Side-chain swaps in a nanobody against a PqqD family protein

The starting design is a 126-residue nanobody modelled against an HPr-rel-A system PqqD family protein from the Bacteroidota/Chlorobiota group. Its CDR3 loop runs along a target strand and reaches in among the neighbouring helices. All structures and binding outcomes here are computed predictions, and none has been measured.

Target sequence: MPTLKIKTDIAISDTGFVFIPSTGDSFSVNPMGAELINLIKQGKQVDDIKKKILSSYTIDPATFEKDYYDFVRQLKQYNLLTEK

Starting nanobody: EVQLVESGGGVVQPGGSLRLSCAASGFTISTYAMYWYRQAAGIERELIASIASTGITTYVDSVKGRFTISRDNSENTMYLQMNSLRAEDTGLYYCAKDTNPNGSTFGLLRDSDLVWGQGTLVTVSS

Folding the sequences together gives this model.
């Protein structure tokens, strides 16, 4: 996926609460997930996202890659992305 | 069948400590991501701590350094050690289980997919 776009109607609170007005669904993200969503919203590519997350948290690169793509899959499954 | 029962809440003075427990039945806690939420009166519940199946933990800034999430797999129980409690920590504390074992590090959780406990009340007041 070259560039991911998150739907613009998603609101994230300071506590990681996420509400989708169009579906009425609510979600939670932990602090790592909140930062990840913000980096995606900024238009960062996966290599830049990885660099930022690995510099900020103690997580090994293989775990990051697996869980990043699982997170993207979840965003698609929950219809939170504007494109594929 | 799947149940989460929180305990350990109570009244404590500012600066005090409490340890909350979340006893799980019907599943093995080490195979799922587990979460602590809290809810102050009149506001949305807030995810405050998470522990992935891999053991990776996260904390929101307001509790980082004061709260510690852990689990004891032999007791099938998750814990939240709360130190240096403040009035702002007052609320109903819930544990929650993800139904998806793969979504743990970043914690993307649809609230309708979570299994919730009943909550345990923590009151921090002088």
């Amino acid at each position: 996926m070259p560039t991911l776009k998150i739907k613009t109607d998603i609101a994230i609170s300071d506590t990681g609460f996420v509400f989708i007005p169009s579906t009425g669904d609510s979600f939670s993200v932990n602090p790592m997930g909140a930062e990840l969503i913000n980096l995606i919203k900024q238009g960062k590519q996966v290599d830049d996202i990885k660099k930022k997350i690995l510099s900020s948290y103690t997580i090994d690169p293989a775990t990051f890659e697996k869980d990043y793509y699982d997170f993207v899959r979840q965003l698609k499954q929950y219809n939170l992305l504007t494109e594929k | 069948e799947v149940q989460l029962v929180e305990s350990g809440g109570g009244v404590v003075q500012p600066g005090g400590s409490l340890r909350l427990s979340c006893a799980a039945s019907g599943f093995t806690i080490s195979t799922y991501a587990m979460y602590w939420y809290r809810q102050a009166a009149g506001i949305e519940r807030e995810l405050i701590a998470s522990i992935a199946s891999t053991g990776i933990t996260t904390y929101v800034d307001s509790v980082k350094g004061r709260f510690t999430i852990s689990r004891d797999n032999s007791e099938n129980t998750m814990y939240l050690q709360m130190n240096s409690l403040r009035a702002e920590d007052t609320g109903l504390y819930y544990c929650a289980k993800d139904t998806n074992p793969n979504g743990s590090t970043f914690g993307l959780l649809r609230d309708s997919d979570l299994v919730w406990g009943q909550g345990t009340l923590v009151t921090v007041s002088s």

Numbering is sequential along each chain, with no antibody scheme. Binder F106 and L108 lie against largely hydrophobic target residues, while binder L109 and D111 pair their backbones with target S28 and S26. CDR2 and the framework add contacts alongside. Every swap is made in the binder, on the running best, which at first is the starting design.

Binder S50 hydrogen-bonds to target N30, and binder L108 nestles among target F27, V29, F71, Q74, L75 and Y78. Do S50→A and L108→W leave binding better or worse than in the running best? Worse, by prediction. The mutant has no reliable modelled placement. Alanine loses a hydroxyl and tryptophan may be too bulky, but their effects cannot be separated.

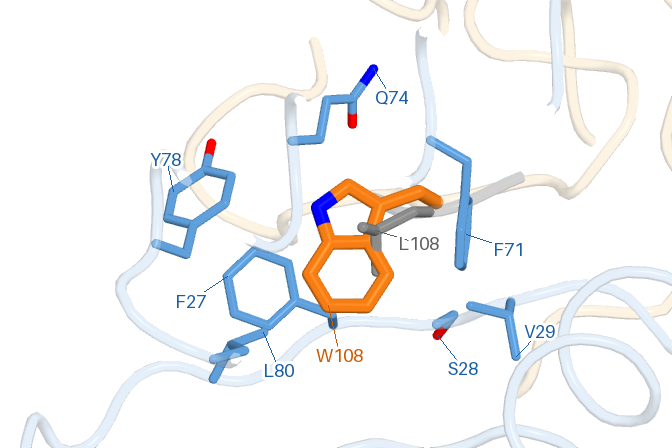
L108→W near target F27, F71 and Y78, with the old side chain gray, the new one orange and target residues blue. Here and below, any dashes link polar atoms that lie close in one sampled model; some don't hold up in repeat predictions, and the text doesn't count them.

Binder N102 only grazes target K66 and D70. Would N102→D make a stronger or a weaker candidate? Neither; it is predicted to be about equivalent, and is not kept. The aspartate forms a salt bridge with target K66 but sits near the negative D70, so attraction and repulsion may cancel.

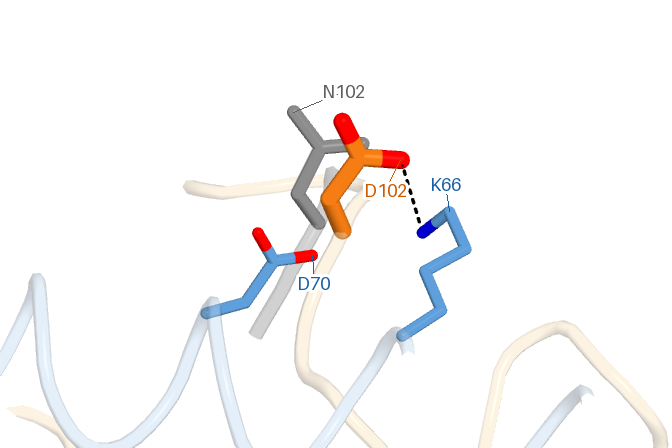
N102→D beside target K66 and D70.

Binder L108 and R110 both lean on target F27 and Y78. Is the effect of L108→W with R110→N on affinity positive, negative or null? Negative, as computed. No dependable structure emerges. Tryptophan has now appeared in two losing pairs, which hints at crowding, though losing arginine's long side chain could also matter.

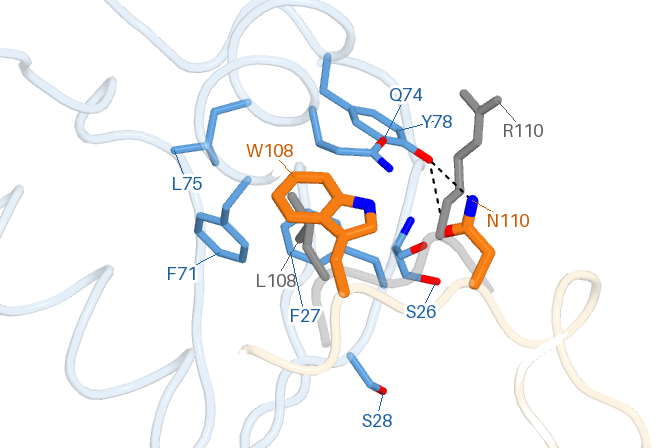
L108→W and R110→N with target F27, F71 and Y78.

Binder G107 brushes target S28, V29 and N30, and binder D113 brushes target Y78. Are G107→N and D113→F likely to reinforce the interaction? No, they are expected to undermine it. The modelled complex is too uncertain to show which swap is responsible, or why.

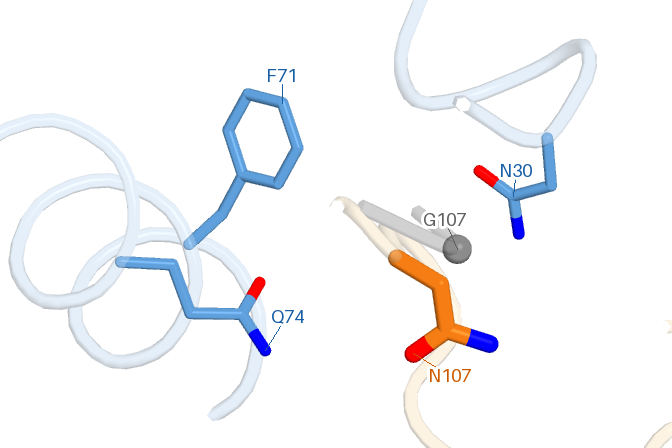
G107→N near target N30, F71 and Q74.

Binder L108 sits among the target's aromatic rings, with binder D113 at the edge of target Y78. Do L108→R and D113→G leave binding intact? No, predicted binding is severely impaired. There is no trustworthy arrangement to inspect. Burying a charge in a hydrophobic site is a plausible cost, and glycine may also loosen the loop.

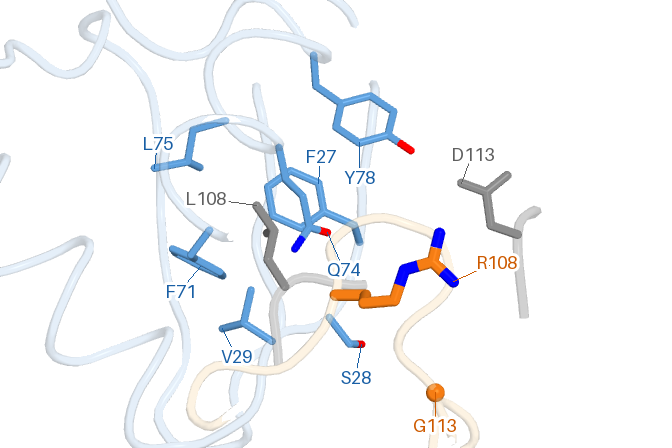
L108→R and D113→G with target F27, V29, F71 and Y78.

Binder G107 makes only glancing contact with target S28 through N30. Is G107→A affinity-enhancing, affinity-reducing or neutral? Strongly affinity-enhancing in the prediction, and this mutant becomes the running best. Alanine rests against target N30 and takes over the backbone hydrogen bond that binder F106 made to it, while F106 now also reaches target I53. The methyl group probably fills a small gap and steadies a backbone that glycine left flexible.

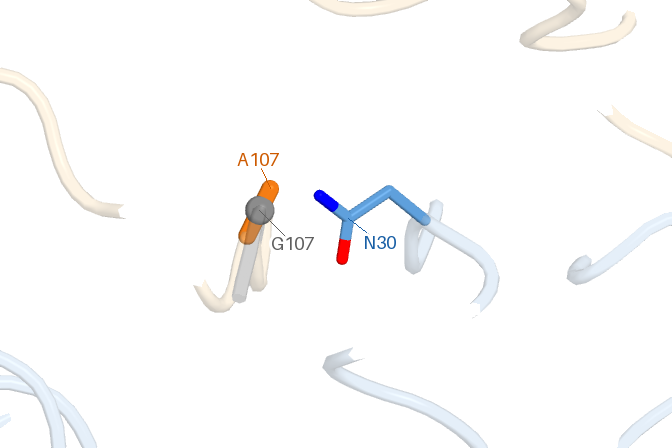
G107→A beside target N30.

Binder I56 rests on target I59, and binder S104 skims target D67. Do I56→G and S104→W leave the nanobody holding the target better or worse than the running best does? Worse, the modelling indicates. Tryptophan meets target D70 and Q74, but glycine makes no lasting contact, and binder S50 loses its bond to target N30. The weakened CDR2 contact may outweigh anything the new ring adds.

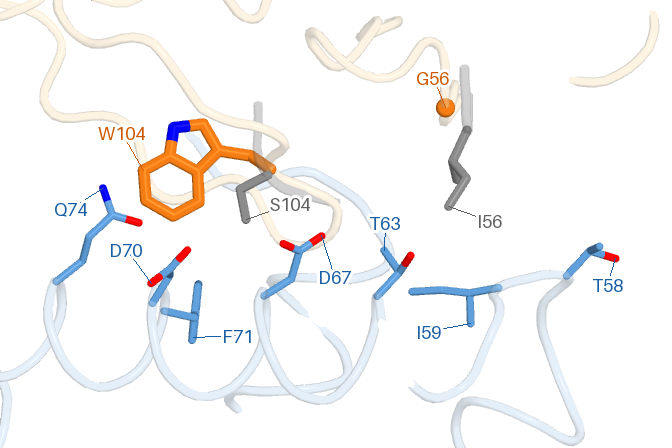
S104→W and I56→G with target I59, D67, D70 and Q74.

Binder N100 has no steady partner, while binder T105 touches target M32, I59 and D67 and hydrogen-bonds to N30 and D67. Would N100→R with T105→S make a stronger or a weaker candidate? Stronger, it seems from the prediction, and both swaps are carried forward. Arginine hydrogen-bonds to target Y78, and serine keeps threonine's hydrogen bonds with less packing. Arginine's reach may explain the gain, but neither swap is tested alone.

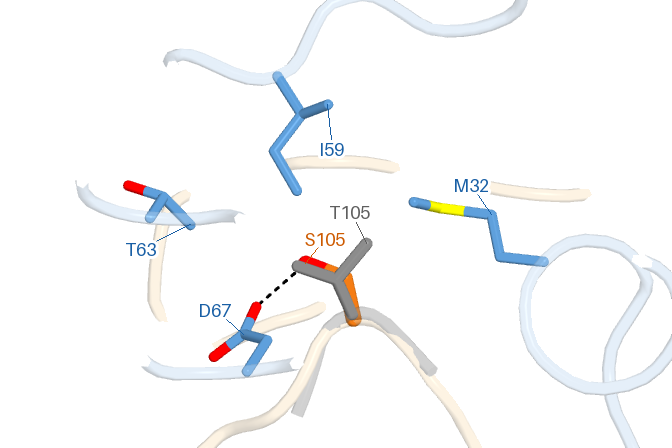
T105→S among target M32, I59, T63 and D67.

Binder S53 makes no lasting contact, and binder Y59 scarcely meets target P31. Is the effect of S53→R with Y59→I on affinity positive, negative or null? Positive, as computed, so both join the running best. Their own contacts do not explain it: arginine lies near the like-charged target K66, and isoleucine still only grazes target P31. The benefit may be indirect, since binder T54, V60 and R100 gain contacts with target T63, P31 and Q77, respectively.

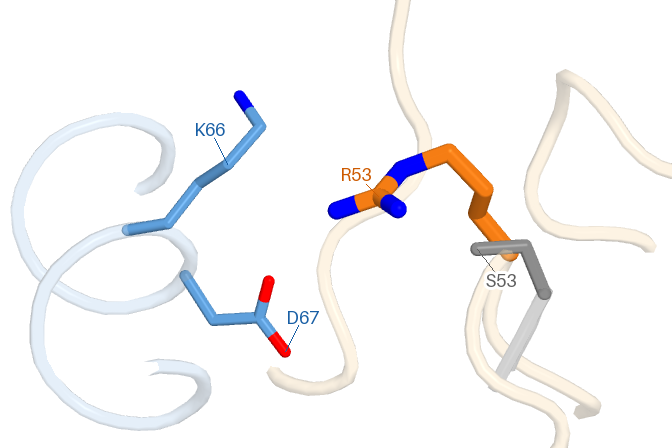
S53→R near target K66 and D67.

Binder L108 now contacts target F27, V29, F71 and Y78. Is L108→I likely to reinforce the interaction? No, it is predicted to undermine it badly. Isoleucine keeps the aromatic neighbours but trades target V29 for Q74, and binder Y37 and L47 lose contacts with the target strand. Branching closer to the backbone may disturb how the nanobody seats, so hydrophobicity alone seems insufficient here.

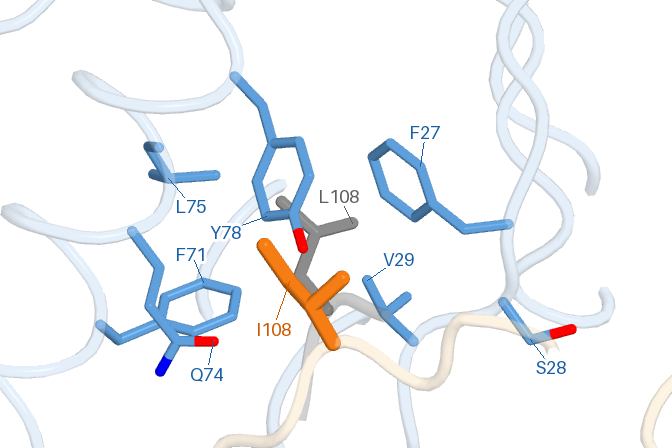
L108→I among target F27, V29, F71, Q74 and Y78.

Binder S50 hydrogen-bonds to target N30, and binder N102 now does so to target Q74. Do S50→K and N102→D leave binding intact? No, modelled binding falls sharply. Neither new side chain holds a steady contact. Lysine may be too long for serine's place, but the aspartate cannot be assumed harmless: its earlier neutral result came before position 102 had this bond to lose.

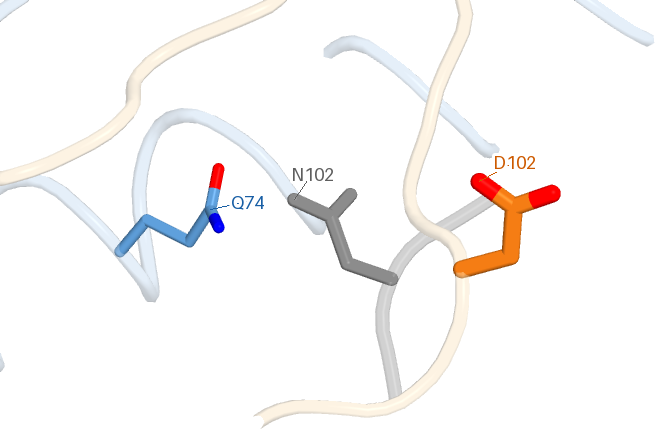
N102→D near target Q74.

Binder S50 bonds to target N30, and the backbone of binder L109 pairs with target S28. Is S50→N with L109→H affinity-enhancing, affinity-reducing or neutral? Strongly affinity-reducing, by prediction. Both bonds survive and both new residues add packing, yet binder Y37, L47 and T58 lose packing against target S28, V29 and M32, respectively. The new side chains may nudge their neighbours out of place.

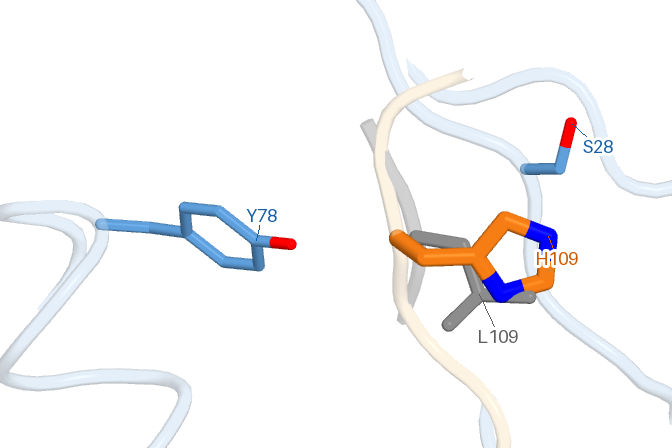
L109→H with target S28 and Y78.

Binder S104 now lies against target D67 and hydrogen-bonds to its backbone. Does the S104→E mutant bind the target better or worse than the running best? Worse, in the computed comparison. The bond disappears and glutamate puts a negative charge close to target D67, making repulsion a likely cause.

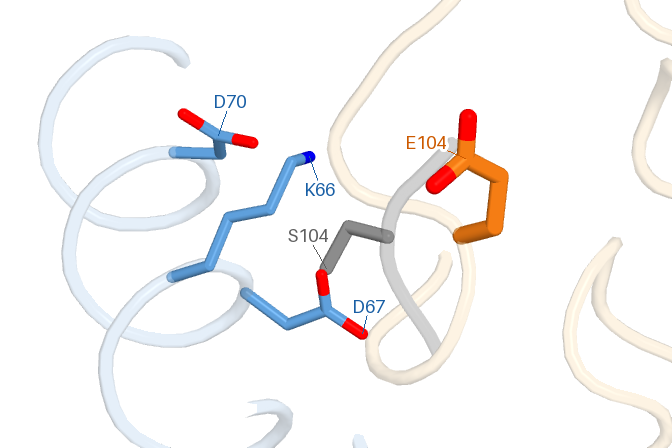
S104→E near target K66, D67 and D70.

Binder L109 holds target S28 through its backbone. Would L109→I make a stronger or a weaker candidate? Weaker, the prediction suggests. Isoleucine keeps that bond and adds packing there, but binder R100 loses its bond to target Q77 and its packing on Y78, and binder T54 leaves target T63. A local change of shape may shift the wider interface.

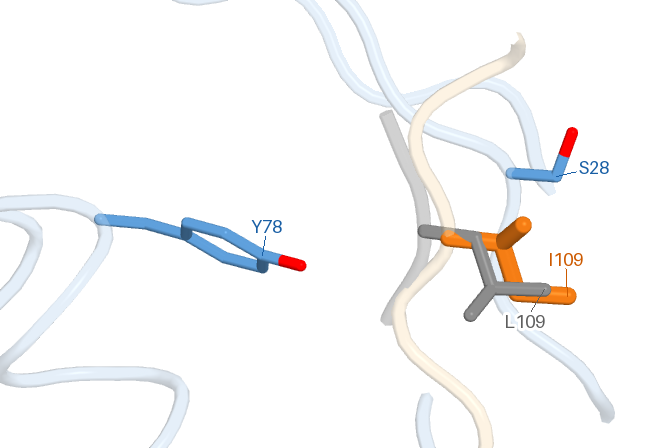
L109→I with target S28 and Y78.

Binder T58 covers target N30, P31 and M32, while binder F106 is surrounded by target M32, G33, L36, I53, F64, D67, Y68 and F71. Is the effect of T58→S with F106→Y on affinity positive, negative or null? Negative, as modelled. Serine gives up target P31 but bonds to the backbone of M32, and tyrosine loses target I53 and F64. A hydroxyl may suit this greasy pocket poorly, although either swap could be responsible.

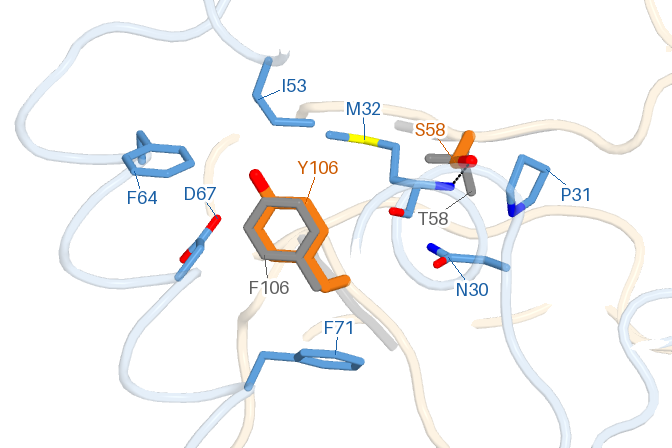
F106→Y and T58→S with target P31, M32, I53, F64 and F71.

With binder T58 over target N30 through M32, and binder L108 beside target F27, V29, F71 and Y78, are T58→Q and L108→I likely to reinforce the interaction? No, a large loss is expected. Glutamine adds contact with target Y57 and a bond to the backbone of M32, and isoleucine retains target V29 this time, but binder T54, V60 and R100 each lose a partner. L108→I fares badly alone, so it is the likelier culprit, though apparently not just through losing target V29.

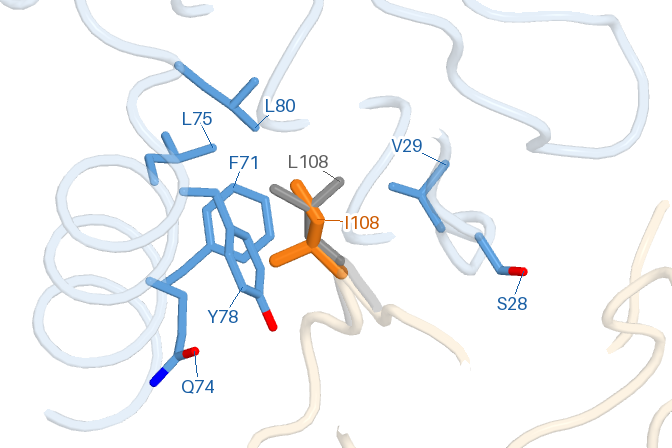
L108→I among target V29, F71, Q74 and Y78.

Binder S50 bonds to target N30, and binder T58 spans target N30 through M32. Do S50→D and T58→G leave binding intact? No, predicted binding is greatly impaired. Aspartate still bonds to target N30, but glycine merely skims target P31. Lost packing and the cost of partly burying a charge could both contribute.

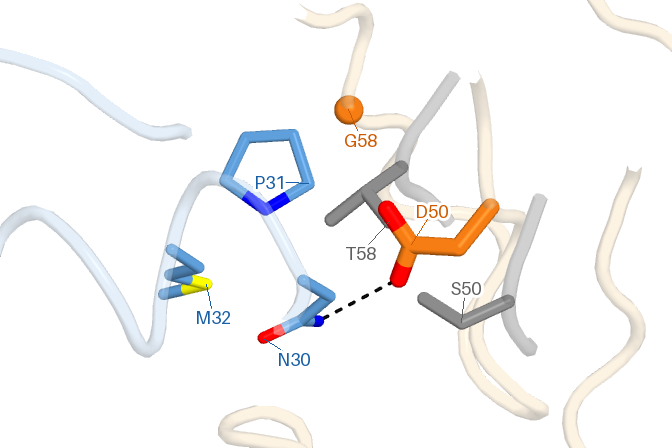
T58→G and S50→D with target N30, P31 and M32.

The overall best design carries S53→R, Y59→I, N100→R, T105→S and G107→A. Its interface is modelled with confidence, and it is predicted to bind far better than the starting design.

Its sequence: EVQLVESGGGVVQPGGSLRLSCAASGFTISTYAMYWYRQAAGIERELIASIARTGITTIVDSVKGRFTISRDNSENTMYLQMNSLRAEDTGLYYCAKDTRPNGSSFALLRDSDLVWGQGTLVTVSS

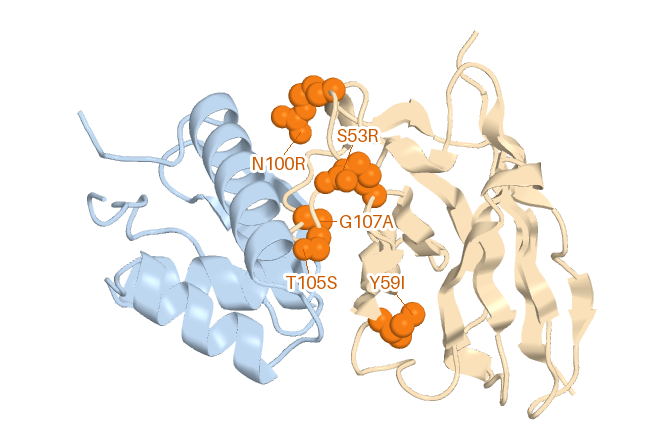
The whole final complex, with the target pale blue, the binder pale orange and side chains that differ from the start as orange spheres.

The predictions favor a binder anchored by CDR3, with phenylalanine at 106 in the pocket between the target's helices and leucine at 108 against target F27, V29, F71 and Y78. Between them, alanine at 107 meets target N30 and gives the clearest single gain. Leucine is preferred at binder position 109, whose backbone pairs with target S28. Around this core, the favored design has small hydroxyl side chains at 104 and 105 facing target D67, and arginine at 100 reaching target Q77 and Y78. Its CDR2 keeps S50, I56 and T58 and adds R53 and I59, although the evidence for these, as for positions 100 and 105, comes only from paired swaps.

The predictions disfavor isoleucine at binder position 108 or 109 and a negative charge at 104. Paired swaps also caution against bulk or charge at 108, tyrosine at 106, replacing serine at 50, and cutting 56 or 58 back to glycine. A new local contact is no guarantee of better predicted binding, particularly when contacts elsewhere slip away.